User: A tyrosine flanked by a lysine and an arginine marks this site on a TetR/AcrR family transcriptional regulator from Pseudomonadota.

Target: MSTASPARVSSTAPAGSGRRRSQEATDLARAAALTLAYDLGPERVTMEAIASHSGVAKTTLYRRWNSAAAVIMDAFLSELTPRIAYRAGENVRQTLILALQDLSHALDDSRRRLLRHMIAAAQSSPSLEQAFWERWIEPRRKAGIAALEQFGAHAETGGRILDLLYGAFYYRMLIPYAPITDTWIEQIVDQVL

Starting minibinder: NALAEAQREADLRQAREYAEDIAEIEREMAALERLQAALIREYAESGGSEEAREEFEEDQEEFEEDMAEAREDIEIIGNYLREQLEEMARRQ

Structure prediction before any mutation:
């Protein structure tokens, strides 16, 4: 005398095959992580919360990211990178002014707070530090050097100019003793050139 | 000092989260084992028709895939926990 089949229990981490399913899960996780980071504060965001908000299984998240901080960093950098790509101006001066002003305008107060948090978290996490370098600092520095080379700048000279300018930018961004304004950006570019 | 204490508390919180996530997967594996036992009993009572056998074989393949996936997930999170504990030790 047979009874009805028992209900099956399946893993909460279904194997997504194909590139489209993997990218969809990535996009959902990124969106959830940013929403939660802005709503709760980044230090209160857990992998459980990201999974719950995104509908992506927690084990699927762990296959890509080791922590909620890593998801937040990936999401933040993925959102911001296309908005701050270098644009060629008429000359070096204009190109640098546009790059710094675009960055300043992309970083509203909420994004600046999140960026400060991520930089701080990177100081105590080798994996976050590496991701921040590989995804944010190194590619942007390389792109900036390439942009200046279009106007004849040597790579070494271009790199030093960028270090001075972004050093000043991040000083005010990390320790906001004065605002980052379009006028101030023009002034520091003129000082360095 | 207060900054070192805050860092230690954050480190412990992260390690606890990994441990709790591993424990959750272990509970899911135990649930899968209970389901398998039920399916084995159901098949034994079924009379062994070709249809029942084929369904049982599919269920057993799914069980083995789910268990292998769970073991892999535990290994992944276990590596994260080990790395976290090593970082905490370096900060001591």
């Amino acid at each position: 005398m047979s009874t009805a089949s028992p209900a099956r229990v399946s893993s909460t981490a279904p194997a997504g095959s194909g590139r489209r399913r993997s990218q969809e899960a990535t996009d959902l996780a990124r969106a959830a992580a940013l929403t939660l980071a802005y709503d709760l504060g980044p230090e209160r965001v857990t992998m459980e919360a990201i999974a719950s908000h995104s509908g992506v299984a927690k084990t699927t998240l762990y296959r890509r990211w080791n922590s909620a901080a890593a998801v937040i960093m990936d999401a933040f950098l993925s959102e911001l990178t296309p908005r701050i790509a270098y644009r060629a101006g008429e000359n070096v001066r204009q190109t640098l002014i546009l790059a710094l002003q675009d960055l300043s305008h992309a970083l509203d107060d909420s994004r600046r707070r999140l960026l400060r948090h991520m930089i701080a978290a990177a100081q105590s996490s080798p994996s976050l530090e590496q991701a921040f370098w590989e995804r944010w600092i190194e590619p942007r520095r390389k792109a900036g050097i390439a942009a200046l080379e279009q106007f004849g700048a040597h790579a070494e000279t271009g790199g030093r100019i960028l270090d001075l300018l972004y050093g000043a930018f991040y000083y005010r961004m990390l320790i906001p003793y004065a605002p980052i304004t379009d006028t101030w950006i023009e002034q520091i570019v003129d000082q360095v050139l | 000092n207060a900054l070192a204490e805050a860092q230690r508390e954050a480190d412990l919180r992260q390690a606890r989260e990994y441990a709790e996530d591993i424990a959750e997967i272990e509970r899911e594996m135990a649930a899968l084992e209970r389901l398998q036992a039920a399916l084995i009993r159901e098949y034994a009572e079924s009379g062994g028709s070709e249809e029942a056998r084929e369904e049982f074989e599919e269920d057993q393949e799914e069980f083995e895939e789910d268990m292998a996936e769970a073991r892999e997930d535990i290994e992944i999170i276990g590596n994260y926990l080990r790395e976290q504990l090593e970082e905490m030790a370096r900060r001591q």

How do they meet?

Reply: Every structure and effect here comes from computed predictions, not measurements. The binder's two helices surround that tyrosine, target Y62, with Y18, D21, I77 and Y80. Binder D21 and E24 form salt bridges with target K58, as do binder E72 and D73 with target R63.

User: Binder E69 grazes target R63, Y80 contacts target Y62 and N66, and E87 meets target P126. If I introduce E69L, Y80W and E87L, does binding go down?

Reply: Yes, predicted binding drops sharply, with no reliable placement of the binder. Tryptophan lacks the hydroxyl that hydrogen-bonds to target Y62's backbone, which may contribute.

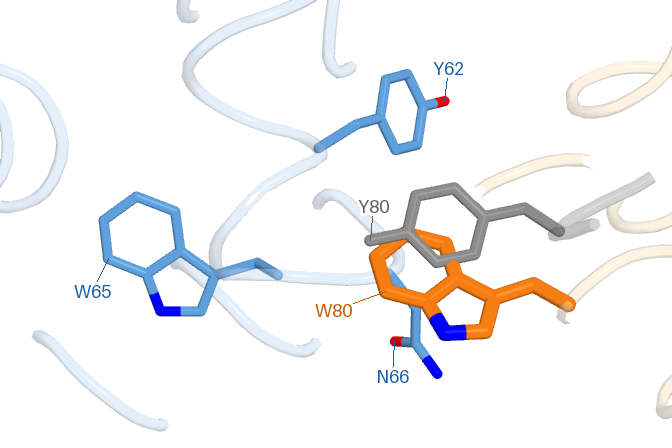
Binder Y80W near target Y62, W65 and N66, with the old side chain gray, the new orange and target residues blue. The close-ups each come from a single predicted structure, whose polar contacts are dashed; only those that persist from model to model count as bonds in the text.

User: Binder D21 holds target K58 and Y62, L35 touches target P6, and I76 brushes target Y62 and R63. True or false: D21E, L35E and I76W would favor binding.

Reply: False; they are predicted to disfavor it strongly, leaving the pose uncertain. The longer acid or bulky tryptophan might not fit beside target Y62.

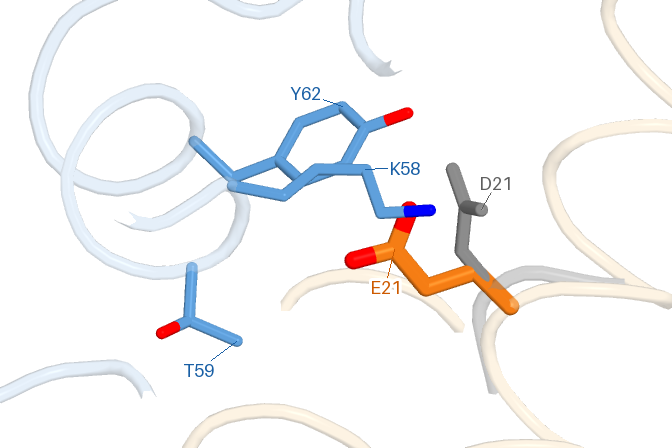
Binder D21E, overlaid on the starting pose, near target K58, T59 and Y62.

User: Can I order D21H, L32F and Y80L without losing binding? Binder D21 and Y80 both hydrogen-bond to target Y62, while L32 has no lasting contact.

Reply: No, expect a steep drop. No dependable complex emerges, perhaps because both hydrogen bonds and the charge pairing with target K58 are compromised.

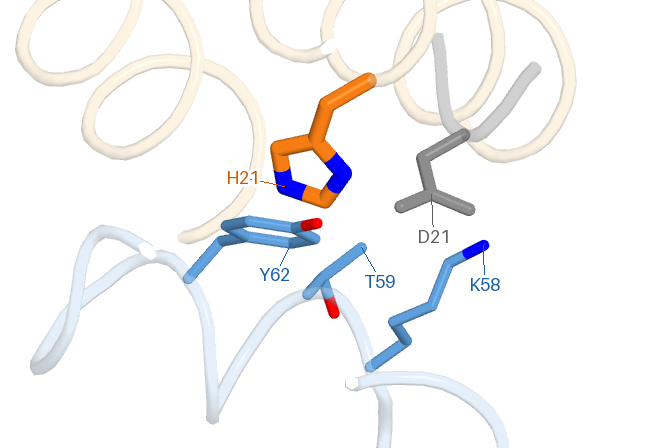
Binder D21H near target K58, T59 and Y62.

User: Neither E26 nor E58 on the binder consistently touches the target. So if I introduce E26Q and E58L, does binding go down?

Reply: No, predicted binding goes up, and this becomes the parent for further mutations. The binder shifts, but neither new residue engages the target, so their contacts don't explain the gain.

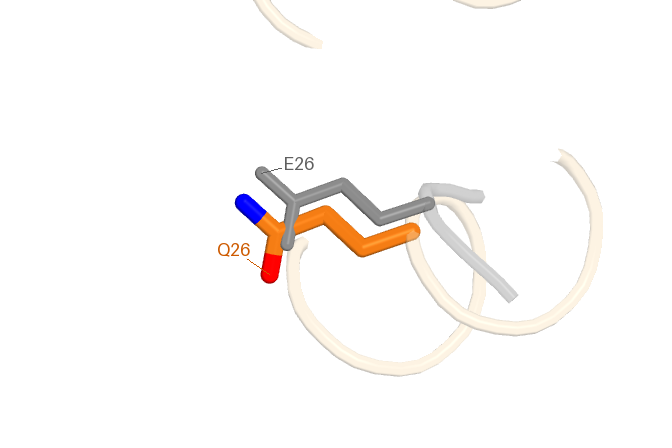
Binder E26Q, with no target residue close enough to draw.

User: Binder A10 has no stable partner, while Y80 still holds target Y62 and N66. True or false: A10Q with Y80N would improve on the parent.

Reply: False; modelled binding is far weaker, with no trustworthy pose. Asparagine is probably too small to replace the aromatic ring.

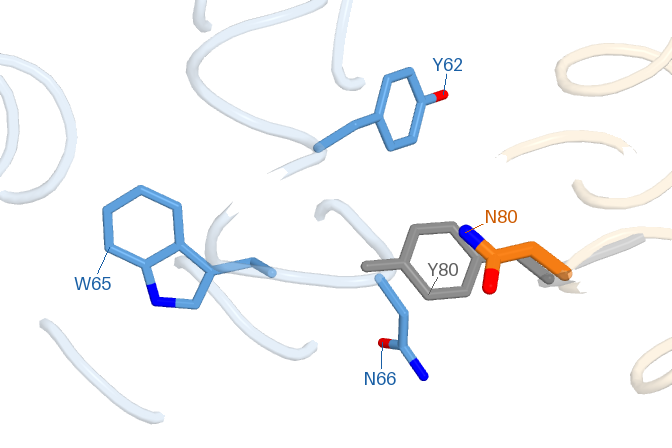
Binder Y80N, overlaid on the parent's pose, near target Y62, W65 and N66.

User: Can I safely order E20R, L35W and Y80N? In this parent, E20 and L35 lack regular contacts, and Y80 lies against target Y62 and N66.

Reply: No, binding is expected to fall heavily, and the placement is again unresolved. Y80N is the suspect shared with the previous round, though it isn't isolated.

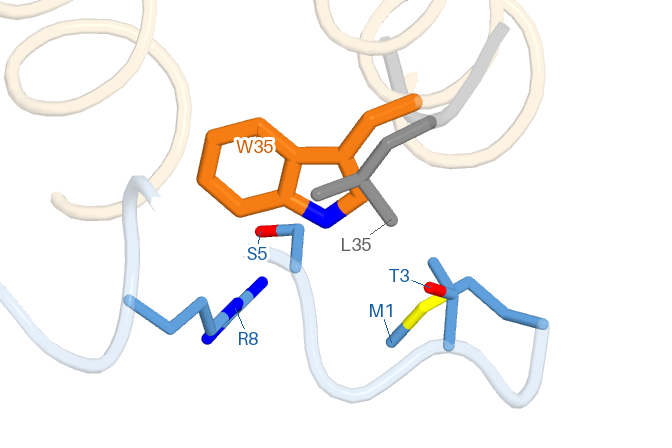
Binder L35W, overlaid on the parent's pose, near target M1, T3, S5 and R8.

User: Binder E17 touches target T46 and hydrogen-bonds to target M47's backbone; binder I76 skims target Y62 and R63. Do E17D and I76A lower binding?

Reply: Yes, greatly, in the prediction, which finds no convincing arrangement. Both side chains get shorter and may no longer reach their partners.

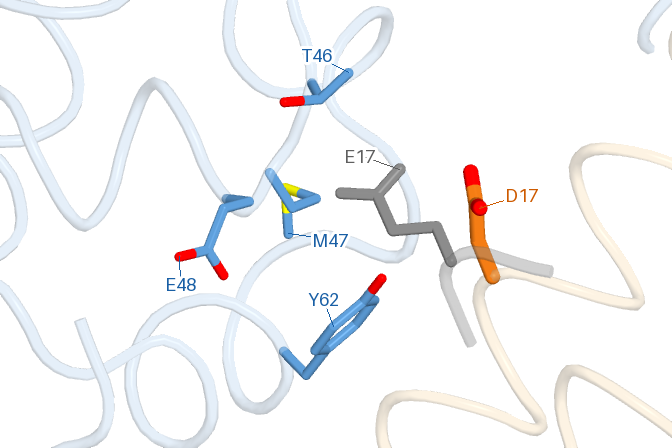
Binder E17D near target T46, M47, E48 and Y62.

User: Binder E17 meets target T46 and M47, L32 is unengaged, and D73 touches target T59 while pairing with target R63. True or false: E17L, L32I and D73L would favor binding.

Reply: False; computed binding is much worse. In a shifted pose, binder I32 reaches target P6 and binder L73 rests against target T59 and Y62, but binder D21 loses its close fit with target K58 and Y62. The leucines cannot keep the hydrogen bond to target M47 or the salt bridge to target R63, and the added nonpolar contact apparently doesn't compensate.

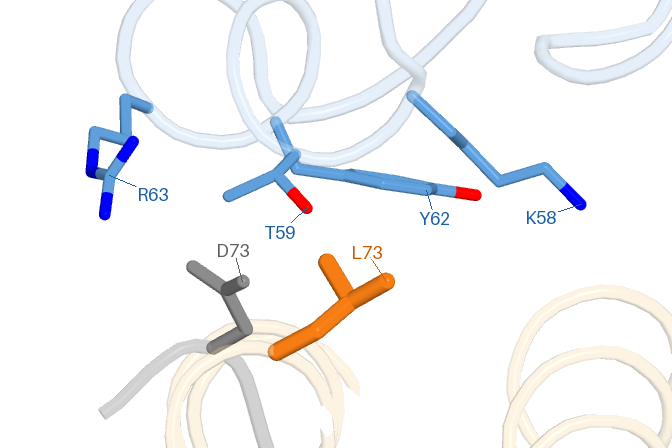
Binder D73L near target K58, T59, Y62 and R63.

User: Binder E69 grazes target R63, E72 forms a salt bridge with it, and Y80 bonds to target Y62's backbone. Can I order E69S, E72R and Y80W without worry?

Reply: No, a large loss is predicted, without a settled pose. Binder R72 may repel target R63, and the tyrosine hydroxyl is missing again.

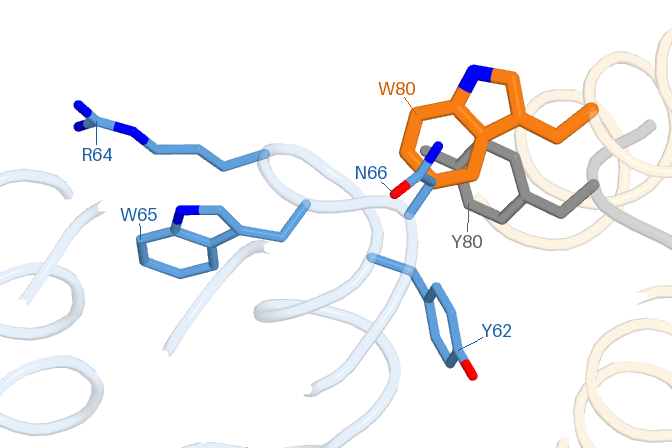
Binder Y80W near target Y62, R64, W65 and N66.

User: Binder I25 and D73 touch target T59, D73 also pairs with target R63, and L39 has no consistent partner. If I introduce I25V, L39N and D73N, does binding go down?

Reply: No, modelled binding rises, and all three carry forward. Binder N73 stays against target T59 and trades the salt bridge for a hydrogen bond to target R63. Binder V25 only brushes target T59, N39 remains unengaged, and Y80 gains contact with target W65. A neutral polar residue seems sufficient at binder position 73, although no single mutation can take the credit.

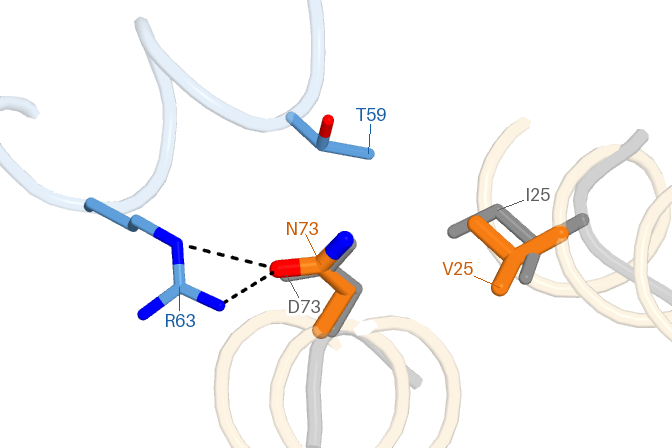
Binder D73N and I25V near target T59 and R63.

User: Binder Q7, E17 and Y80 hydrogen-bond to target S124, M47 and Y62, respectively. True or false: Q7L, E17T and Y80F would favor binding over the new parent.

Reply: False; predicted binding is far poorer. The pose moves, and binder F80 keeps the ring contacts with target Y62, W65 and N66, but those hydrogen bonds vanish. Their loss plausibly outweighs a salt bridge gained between binder D59 and target R8.

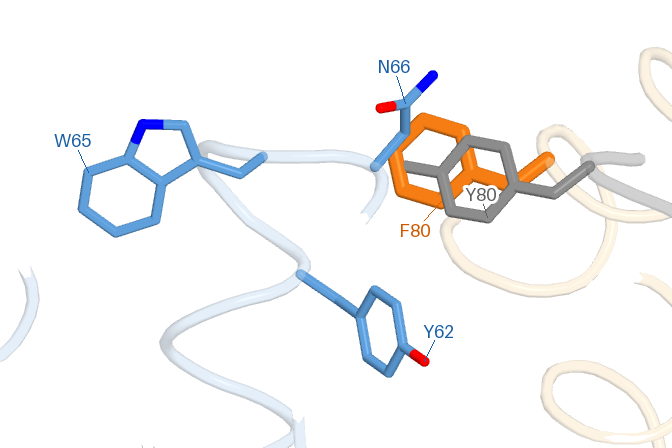
Binder Y80F near target Y62, W65 and N66.

User: Can I order L35W, N73M and Y80N without losing binding? Binder L35 is unengaged, N73 holds target T59 and R63, and Y80 nestles against target Y62, W65 and N66.

Reply: No, expect much weaker binding. In the altered pose, binder W35 reaches target T3, S5 and P6, and M73 touches target T59 and Y62. However, the hydrogen bonds to target R63 and S124 disappear, and binder N80 retains only target N66. These losses could mask any benefit from the tryptophan.

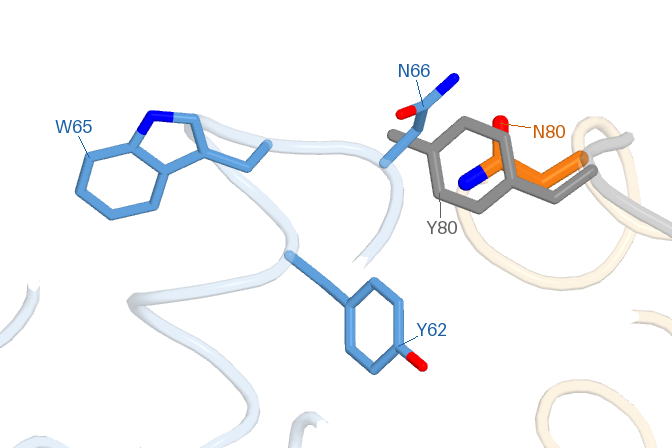
Binder Y80N near target Y62, W65 and N66.

User: Binder E17 bonds to target M47, D21 to target K58 and Y62, and Y80 to target Y62's backbone. With E17D, D21G and Y80F, does binding drop?

Reply: Yes, the computed drop is large. The binder moves, and its D17 takes over target K58 and Y62 as G21 lets go. That replacement appears insufficient: the backbone bonds to target M47 and Y62 are gone, as is binder E24's salt bridge. Glycine may also destabilize the helix.

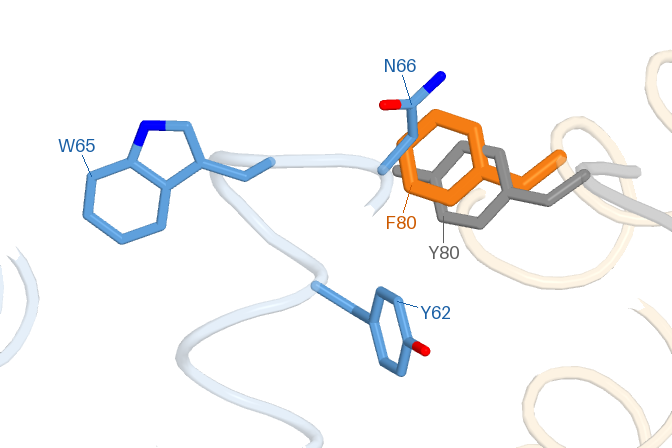
Binder Y80F beside target Y62, W65 and N66.

User: Binder E28, L35 and N39 make no persistent target contacts. True or false: E28L, L35W and N39R would favor binding.

Reply: True, binding is predicted to improve, and this becomes the parent. With a shift in pose, binder L28 covers target P6 and A7. Binder W35 lies along target A4, S5 and P6 and hydrogen-bonds to the backbone of target T3 and A4, while binder R39 hardly reaches target T3. Binder A31 and L32 also close around target P6. Together they probably give the target's N-terminal segment a nonpolar surface to settle against.

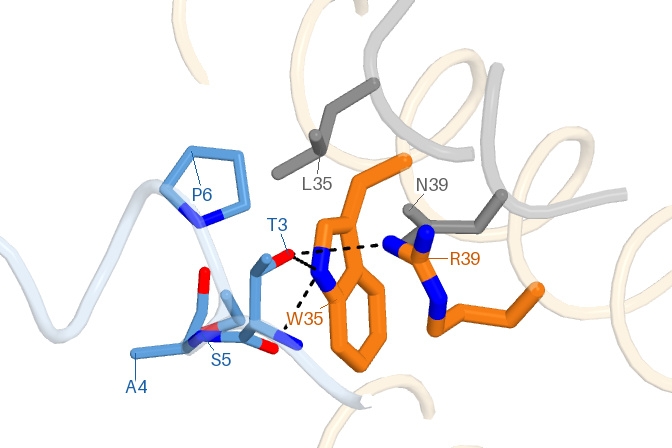
Binder L35W and N39R near target T3, A4, S5 and P6.

User: Binder Y18 contacts target Y62 and N66, bonding to the latter's backbone, while E72 and N73 hold target R63. Can I safely order Y18L, E72N and N73E?

Reply: No, predicted binding falls steeply, and the binder cannot be placed reliably. Leucine lacks the ring and hydroxyl, and moving the acid along by one position may not preserve the pairing with target R63.

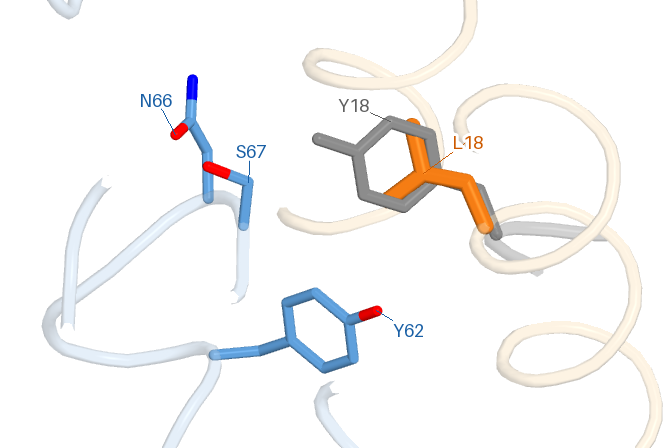
Binder Y18L near target Y62, N66 and S67.

User: Which design comes out best?

Reply: The one carrying I25V, E26Q, E28L, L35W, L39R (by way of asparagine), E58L and D73N. It is predicted to bind far better than the start, with a confidently modelled interface.

Final sequence: NALAEAQREADLRQAREYAEDIAEVQRLMAALERWQAARIREYAESGGSEEAREEFELDQEEFEEDMAEARENIEIIGNYLREQLEEMARRQ

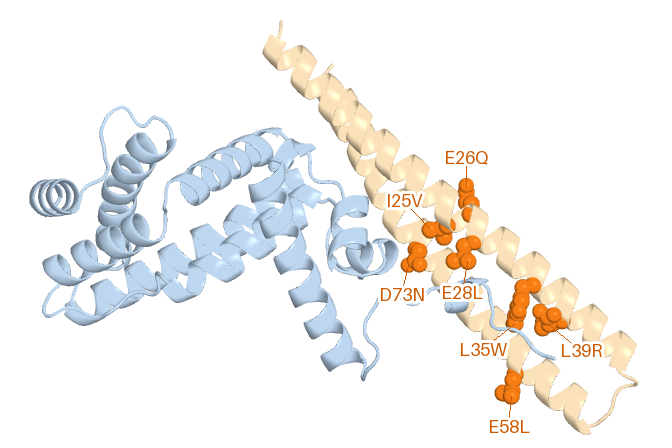
The final complex, with the target pale blue, the binder pale orange and side chains that differ from the start as orange spheres.

User: What does this target want from a binder?

Reply: The predictions favor surrounding target Y62 with binder tyrosines at 18 and 80, which offer both rings and hydrogen bonds to the target backbone, supported by I76 and I77. Around them, they favor polar partners: binder D21 and E24 for target K58, E17 for target M47's backbone, E72 and N73 for target R63, and Q7 for target S124.

At the target's N-terminus, they favor a nonpolar patch of binder L28, A31, L32 and W35 around target P6, with binder acids at 62, 65 and 66 facing target R8.

They argue against replacing binder Y80, D21 or E17, making position 73 nonpolar, or putting a positive charge opposite target R63. Because the mutations always come in groups, each of these preferences remains an inference.